# Shaping a minibinder for a Clavispora lusitaniae ubiquitin-like-conjugating enzyme

The starting design is a 94-residue minibinder that lays its first two helices, and the loop between them, against a largely helical, nonpolar face of a ubiquitin-like-conjugating enzyme from Clavispora lusitaniae. All structures and binding effects described here are computed, not measured.

Target sequence: MRKEDFNQTLPALHRRILLHLTSPEPFEILHNYVKSSANGDMYNMVQFQNGEDIIDISIVYHEIFEMPVLYFKVNGSLDYPGPYGDLEIHPLLDVPYLMCHPCESESFLANISDKKTLYYLTGWFGIHLQLLFPDLQLRVPSSEDDDD

Starting binder sequence: SYLLIFKRLIRLVQQGYMLELVKQFAKGMLEHYSKKEPEAFKKFAEEAKKEAEEGLKQVKERKGFDPNDPIDKEILEIIEDLKKLLEKLEKELQ

Predicted structure:
């Protein structure tokens, strides 16, 4: 995915997360924003309660991988027992986060990532959400348009 | 683990989540894994085929399952296609 397409499309994904992220547990969005750096680098933050857990997620573009990456914390902690979190510095907040390890998957959706950018980002997010938090679901109709 | 990723992808398919995108992701992952780590893929494929069969069974056993519904048909077709791809890739490594 191109950086410019990510920066243009992230606000739409963020709105989908706010409207359609669901859980079988007691669930509430506590805090959220989308922010642009002076260079136009976009990132988001969503903090939500899921049952007894407080989860922070942030979506950022990774220039080396040429794809989005998911940064997260659970209960303000970097102690994550799952296999999909690596300790990294959040490139825009400049503080430690866990980064969801990309499975070298950049090429799997390359034919979509340049043409249907919101469809790509929504699918990418749903897959990575399922890896980290299997009880969470982003409810989006499969026929929802992503016309760039 | 690739097996855990495959289990999660099957769950997304069973839920009807962005079916064509999830199908493409799963196919790309299977093809990539079979080329990059062929011996590990052989062991993975045995378990992944079992996951696909269980996934088909679970869909067919749902109270709301309708064999004539286009979405339920697509769900079954995708899981079946992934199972066939596993068999094809496994045979190519023998």
């Amino acid at each position: 995915m191109r950086k410019e397409d990510f920066n243009q499309t992230l606000p739409a994904l963020h709105r989908r997360i706010l409207l359609h992220l669901t859980s079988p547990e007691p669930f509430e969005i506590l805090h959220n924003y989308v922010k642009s750096s002076a260079n136009g680098d976009m990132y988001n933050m969503v903090q939500f309660q899921n049952g007894e857990d407080i989860i922070d997620i942030s979506i950022v573009y990774h220039e080396i991988f040429e794809m989005p990456v998911l940064y997260f914390k659970v209960n303000g902690s970097l102690d994550y027992p799952g296999p999909y979190g690596d300790l990294e510095i959040h490139p825009l907040l400049d503080v430690p986060y866990l980064m969801c390890h990309p499975c070298e998957s950049e090429s799997f959706l390359a034919n979509i990532s340049d043409k249907k950018t919101l469809y790509y980002l929504t699918g990418w997010f749903g897959i990575h959400l399922q890896l980290l938090f299997p009880d969470l679901q982003l409810r989006v109709p499969s026929s929802e348009d992503d016309d760039d | 683990s690739y097996l855990l990723i495959f289990k999660r992808l099957i769950r997304l398919v069973q839920q009807g989540y962005m079916l064509e995108l999830v199908k493409q992701f799963a196919k790309g992952m299977l093809e990539h894994y079979s080329k990059k780590e062929p011996e590990a893929f052989k062991k993975f494929a045995e378990e992944a085929k079992k996951e696909a069969e269980e996934g088909l069974k679970q869909v067919k056993e749902r109270k709301g399952f309708d064999p004539n519904d286009p979405i339920d048909k697509e769900i079954l077709e995708i899981i079946e296609d992934l199972k066939k791809l596993l068999e094809k890739l496994e045979k190519e490594l023998q």

On the binder's first helix, Leu4 and Ile5 meet target Tyr84, while Leu9 and Leu12 meet target Ile127. Binder Tyr17 and Met18 cover target Gly123 from the loop. The second helix sets Leu21 and Phe25 against target Leu109, and its Lys36 forms a salt bridge with target Glu104.

Each step makes one or more swaps in the parent sequence, the best binder so far.

## The helices around target Ile127

Binder Leu12 touches target Ile127 and Gln130. If we swap Leu12 to Ile, do we lose affinity? Yes, predicted affinity falls, and the variant has no reliable placement on the target. Isoleucine branches closer to the backbone, which may fit poorly in this parent.

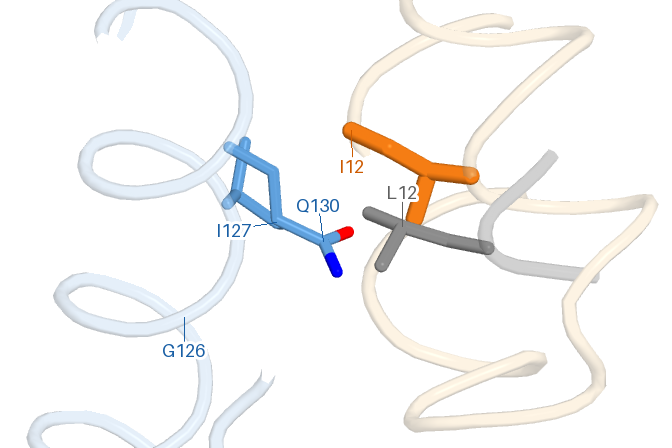
Leu12 to Ile, with the old side chain in gray, the new one in orange, and target Gly126, Ile127 and Gln130 in blue. In every panel, a dashed line is a polar contact in that particular model; the discussion ignores those that don't recur across predictions.

Binder Leu4 rests on target Tyr84, Gln24 on target Ile112, and Phe25 on target Ser105, Phe108, Leu109 and Ile127. What's the verdict on Leu4 to Val, Gln24 to Phe and Phe25 to Leu together? Very unfavorable: predicted binding is much weaker, and no dependable complex emerges. Shrinking Phe25 may leave a gap, but the three effects cannot be separated.

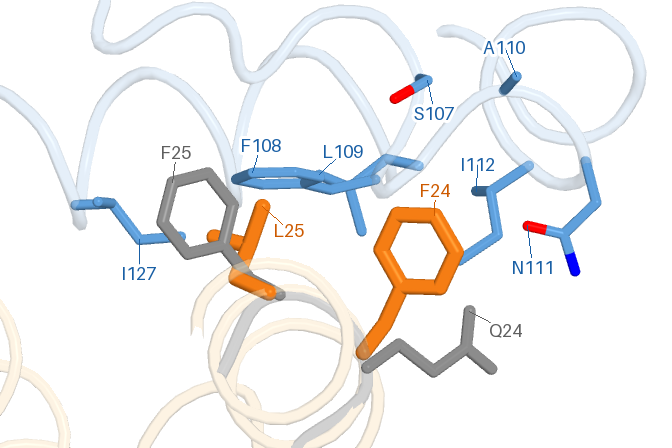
Phe25 to Leu and Gln24 to Phe, overlaid on the parent's pose near target Phe108, Leu109, Ile112 and Ile127.

Binder Leu21 lies against target Leu109, Tyr119, Tyr120 and Gly123, and its backbone hydrogen-bonds to that Tyr119. Should we expect Leu21 to Phe to keep, gain or lose binding? It is likely to gain, and Phe21 enters the parent sequence.

Phe21 retains those contacts and also reaches target Ile112, Trp124 and Ile127, suggesting that the ring fills a nonpolar hollow more completely. Elsewhere, binder Tyr2 meets target Phe108, Leu4 meets target Pro83, and Arg11 forms a salt bridge with target Asp135, while Phe25 leaves target Ser105.

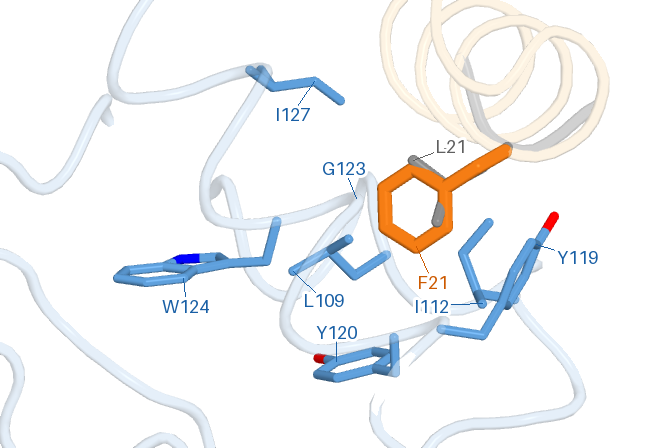
Leu21 to Phe among target Leu109, Ile112, Tyr119, Tyr120, Trp124 and Ile127.

## The connecting loop and its flanks

Binder Met18 spans target Tyr119, Thr122, Gly123 and Val140. Is the binder improved by Met18 to Ser? It appears not; modelled binding worsens sharply, leaving the binder's position uncertain. Small, polar serine probably cannot cover the surface that methionine buries.

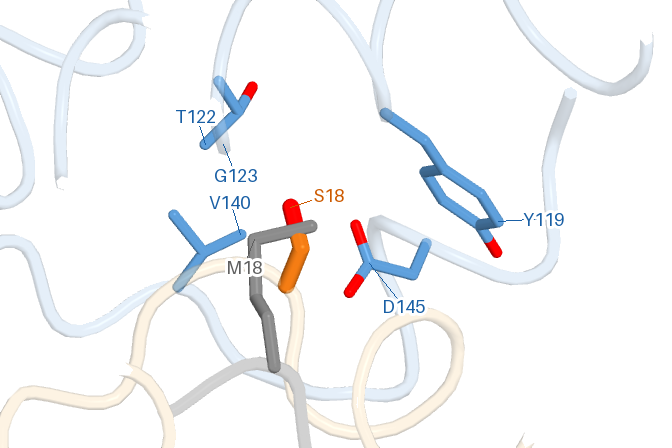
Met18 to Ser beside target Tyr119, Thr122, Gly123 and Val140.

Binder Leu12 still contacts target Ile127 and Gln130. True or false: Leu12 to Arg strengthens binding? False; predicted binding gets weaker. Arg12 touches only target Gly126, and binder Leu4, Arg8 and Arg11 each lose an interaction. A long, charged side chain seems to unsettle this stretch of helix.

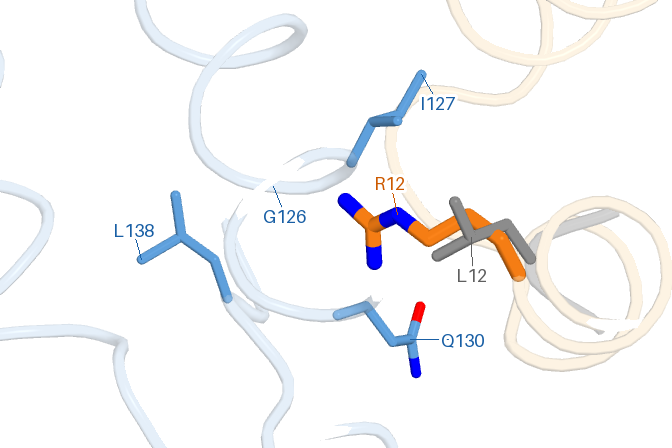
Leu12 to Arg near target Gly126, Ile127, Gln130 and Leu138.

Binder Phe21 occupies the hollow reaching from target Leu109 to Trp124 and Ile127. If we swap Phe21 to Ala, do we lose affinity? Yes, computed affinity falls. Ala21 reaches only target Tyr119 and Tyr120. The backbones of binder Leu19 and Glu20 gain hydrogen bonds to target Tyr119, but these apparently cannot replace the buried ring.

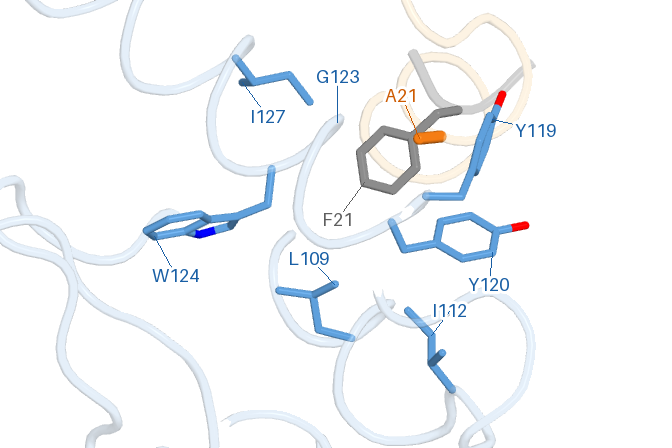
Phe21 to Ala among target Leu109, Tyr119, Tyr120 and Trp124.

The parent still has Phe21 in that hollow, so what's the verdict on Phe21 to Glu? Strongly unfavorable: predicted binding is far weaker, with no convincing bound arrangement. The likely cost is twofold, losing the ring and drawing a charge out of water into nonpolar surroundings.

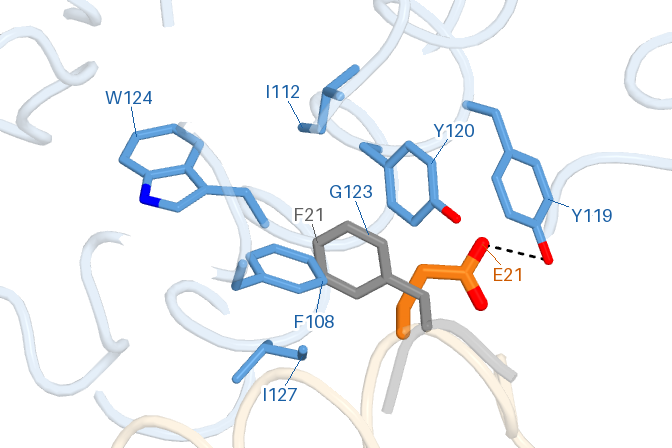
Phe21 to Glu near target Phe108, Tyr119, Tyr120 and Trp124.

## The first helix and its neighbors

Binder Leu9 leans on target Ile127. Would Leu9 to Ile keep, gain or lose binding? It is expected to keep it, and the parent sequence stays unchanged. Ile9 has no lasting contact with the target, so the original contact probably contributes little.

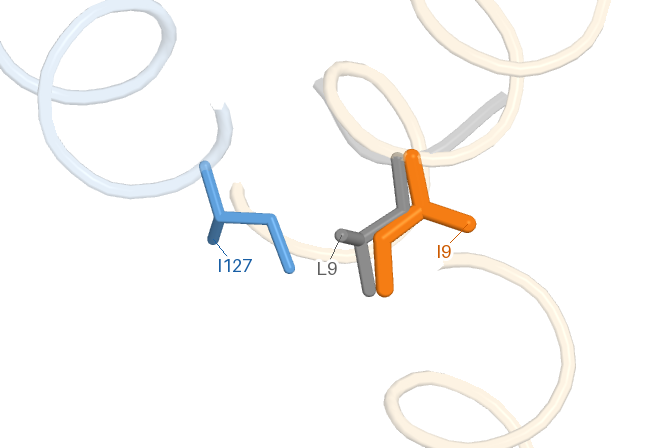
Leu9 to Ile beside target Ile127.

Binder Tyr2 touches target Phe108. Does Tyr2 to Glu improve the binder? It appears not; predicted binding is about the same, and Tyr2 stays. Glu2 makes no consistent target contact, suggesting that this aromatic pairing is dispensable.

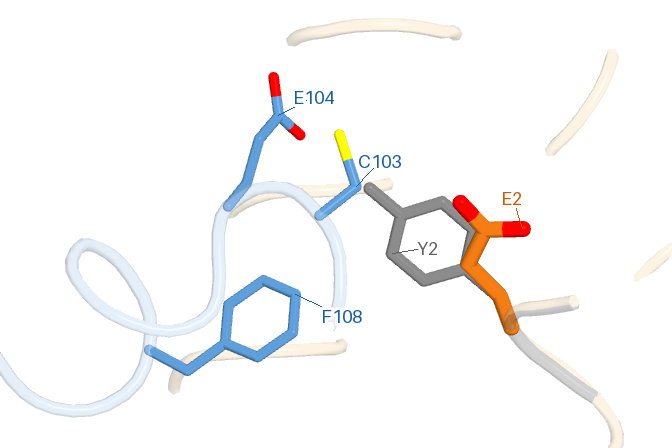
Tyr2 to Glu near target Cys103, Glu104 and Phe108.

Binder Arg8 hydrogen-bonds to the backbone of target Gln130 and lies along target Leu131 and Pro134. Binder Gln15 grazes target Gln130 and Gln137, while Phe21 fills its hollow. True or false: combining Arg8 to Ser, Gln15 to His and Phe21 to Trp strengthens binding? False; computed binding is much weaker, with no trustworthy pose. Tryptophan may be too bulky, or Arg8 may be missed, but this step isolates neither.

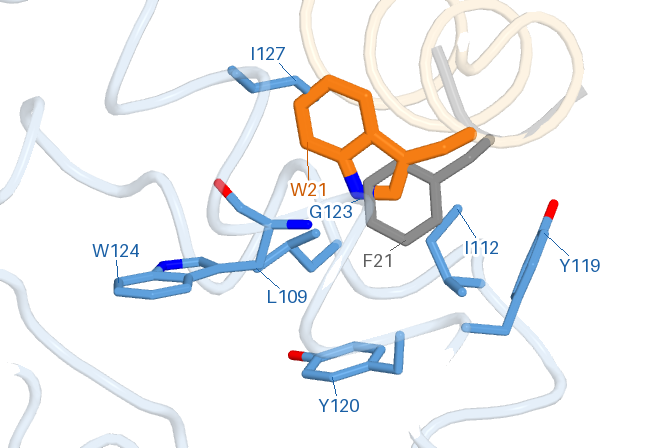
Phe21 to Trp, overlaid on the parent's pose among target Leu109, Tyr119, Tyr120 and Trp124.

Binder Leu12 remains against target Ile127 and Gln130. If we repeat Leu12 to Ile in the current parent, do we lose affinity? No, we gain predicted affinity, and Ile12 is carried forward.

Ile12 keeps both partners. Binder Gln15 gains a hydrogen bond to target Gln130 as Arg8 lets go of that residue. Only Phe21 distinguishes this parent from the one in which the swap did harm, so the ring may seat the binder in a way that suits isoleucine. A swap's value can depend on the sequence around it.

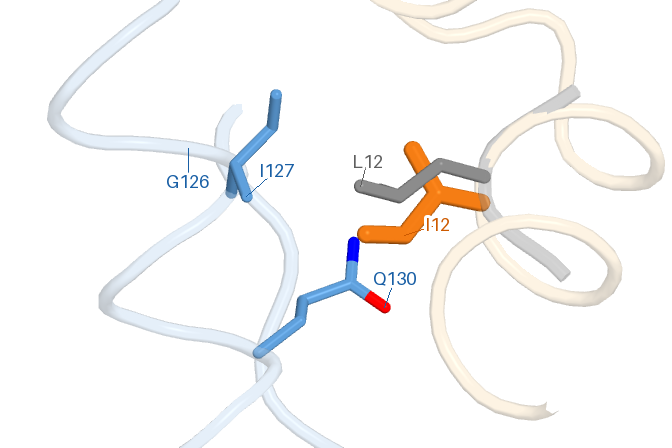
Leu12 to Ile beside target Gly126, Ile127 and Gln130.

## The second helix and the wider interface

Binder Val22 contacts target Ile127. What's the verdict on Val22 to Thr? Favorable: predicted binding is stronger, and Thr22 joins the parent sequence. Similar in shape to valine but more polar, it only brushes target Ile127, while binder Arg8 gains a hydrogen bond to the backbone of target Leu131. The benefit may be indirect, since the local contact does not explain it.

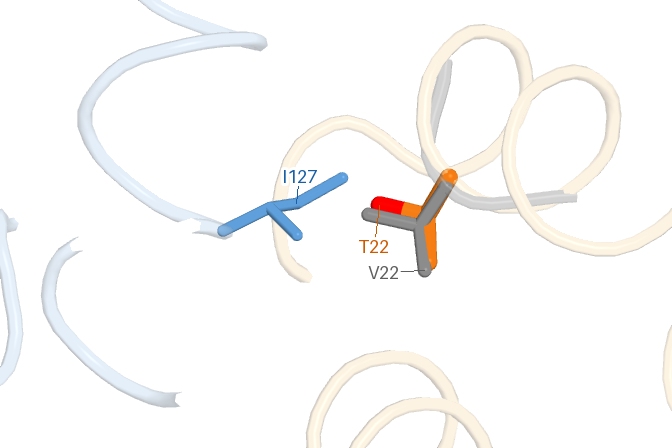
Val22 to Thr beside target Ile127.

Binder Gln15 hydrogen-bonds to target Gln130, Met29 touches target Phe108, and His32 touches target Ser107 and Phe108. Should Gln15 to Thr, Met29 to Val and His32 to Ile together keep, gain or lose binding? They are predicted to lose some. Val29 and Ile32 keep the same partners, but Thr15 merely skims target Gln130 and Gln137. The missing hydrogen bond is a plausible cause, though no swap is tested alone.

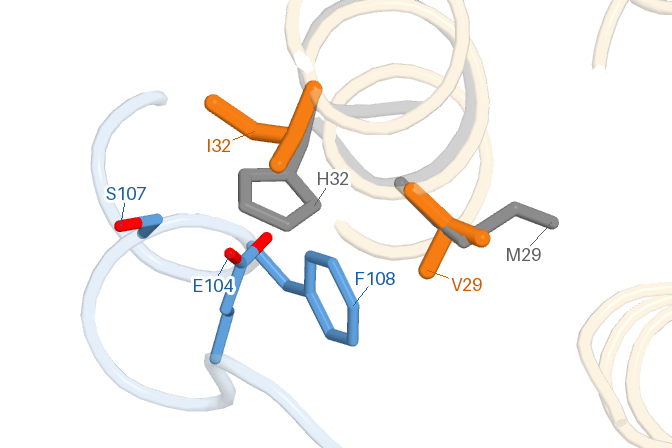
His32 to Ile and Met29 to Val near target Glu104, Ser107 and Phe108.

Binder Glu31 hydrogen-bonds to target Asn111, while Asp72 and Lys73, on the binder's fourth helix, have no regular target partners. Is the binder improved by Glu31 to Ile, Asp72 to Tyr and Lys73 to Gln? It appears so; modelled binding improves, and all three are kept. None of the new residues holds a target contact, so the contacts leave this gain unexplained.

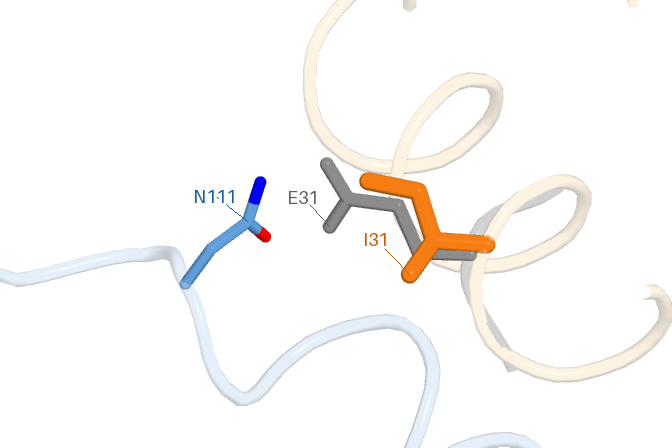
Glu31 to Ile near target Asn111.

Binder Arg8 engages target Leu131 and Pro134, Ile12 meets target Ile127 and Gln130, and Phe21 sits in its hollow. True or false: Arg8 to Glu, Ile12 to Thr and Phe21 to Asn together strengthen binding? False; predicted binding drops steeply, and the binder cannot be placed with confidence. Reversing a charge while making two nonpolar contacts polar probably disrupts the interface, though each swap's share is unknown.

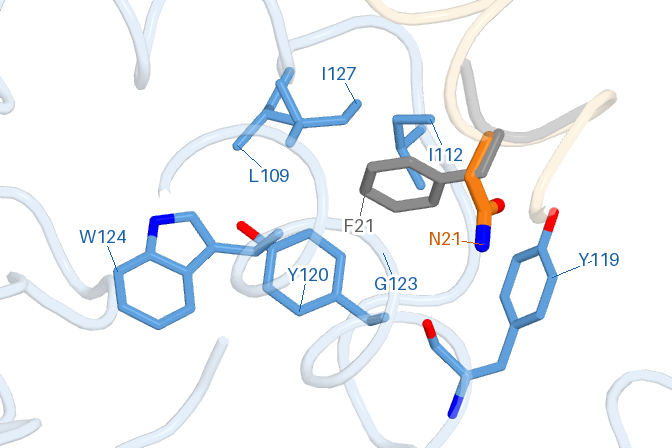
Phe21 to Asn, overlaid on the parent's pose among target Leu109, Tyr119, Tyr120 and Trp124.

## The whole interface

The best design carries Leu12 to Ile, Leu21 to Phe, Val22 to Thr, Glu31 to Ile, Asp72 to Tyr and Lys73 to Gln. It is predicted to bind far better than the start, with a confidently modelled interface.

Final binder sequence: SYLLIFKRLIRIVQQGYMLEFTKQFAKGMLIHYSKKEPEAFKKFAEEAKKEAEEGLKQVKERKGFDPNDPIYQEILEIIEDLKKLLEKLEKELQ

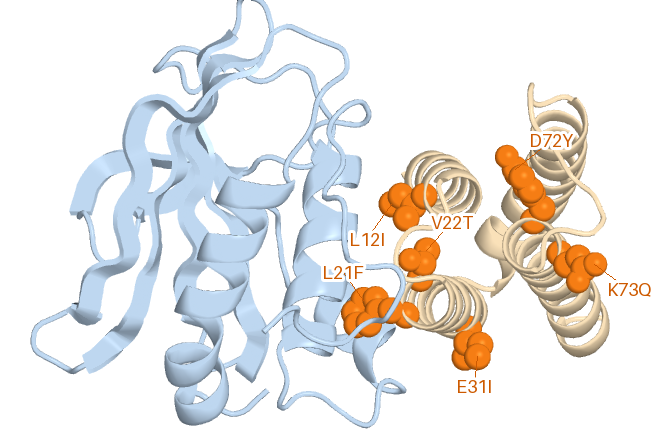
The final complex, with the target in pale blue, the binder in pale orange, and side chains that differ from the start as orange spheres.

The predictions favor a nonpolar center: phenylalanine at binder position 21, reaching target Trp124 and Ile127; methionine at 18, covering target Gly123; and a branched hydrophobic residue at 12, preferably isoleucine once Phe21 is present. Threonine is favored over valine at 22, and the swaps at 31, 72 and 73 are supported only as a group.

Binder Tyr17 and Phe25 extend the buried surface, while Arg8, Arg11, Gln15, His32 and Lys36 supply hydrogen bonds and salt bridges around it, though none is tested alone. Positions 2 and 9 tolerate the swaps tried. The predictions argue against a small or charged residue at 21, serine at 18, and arginine at 12.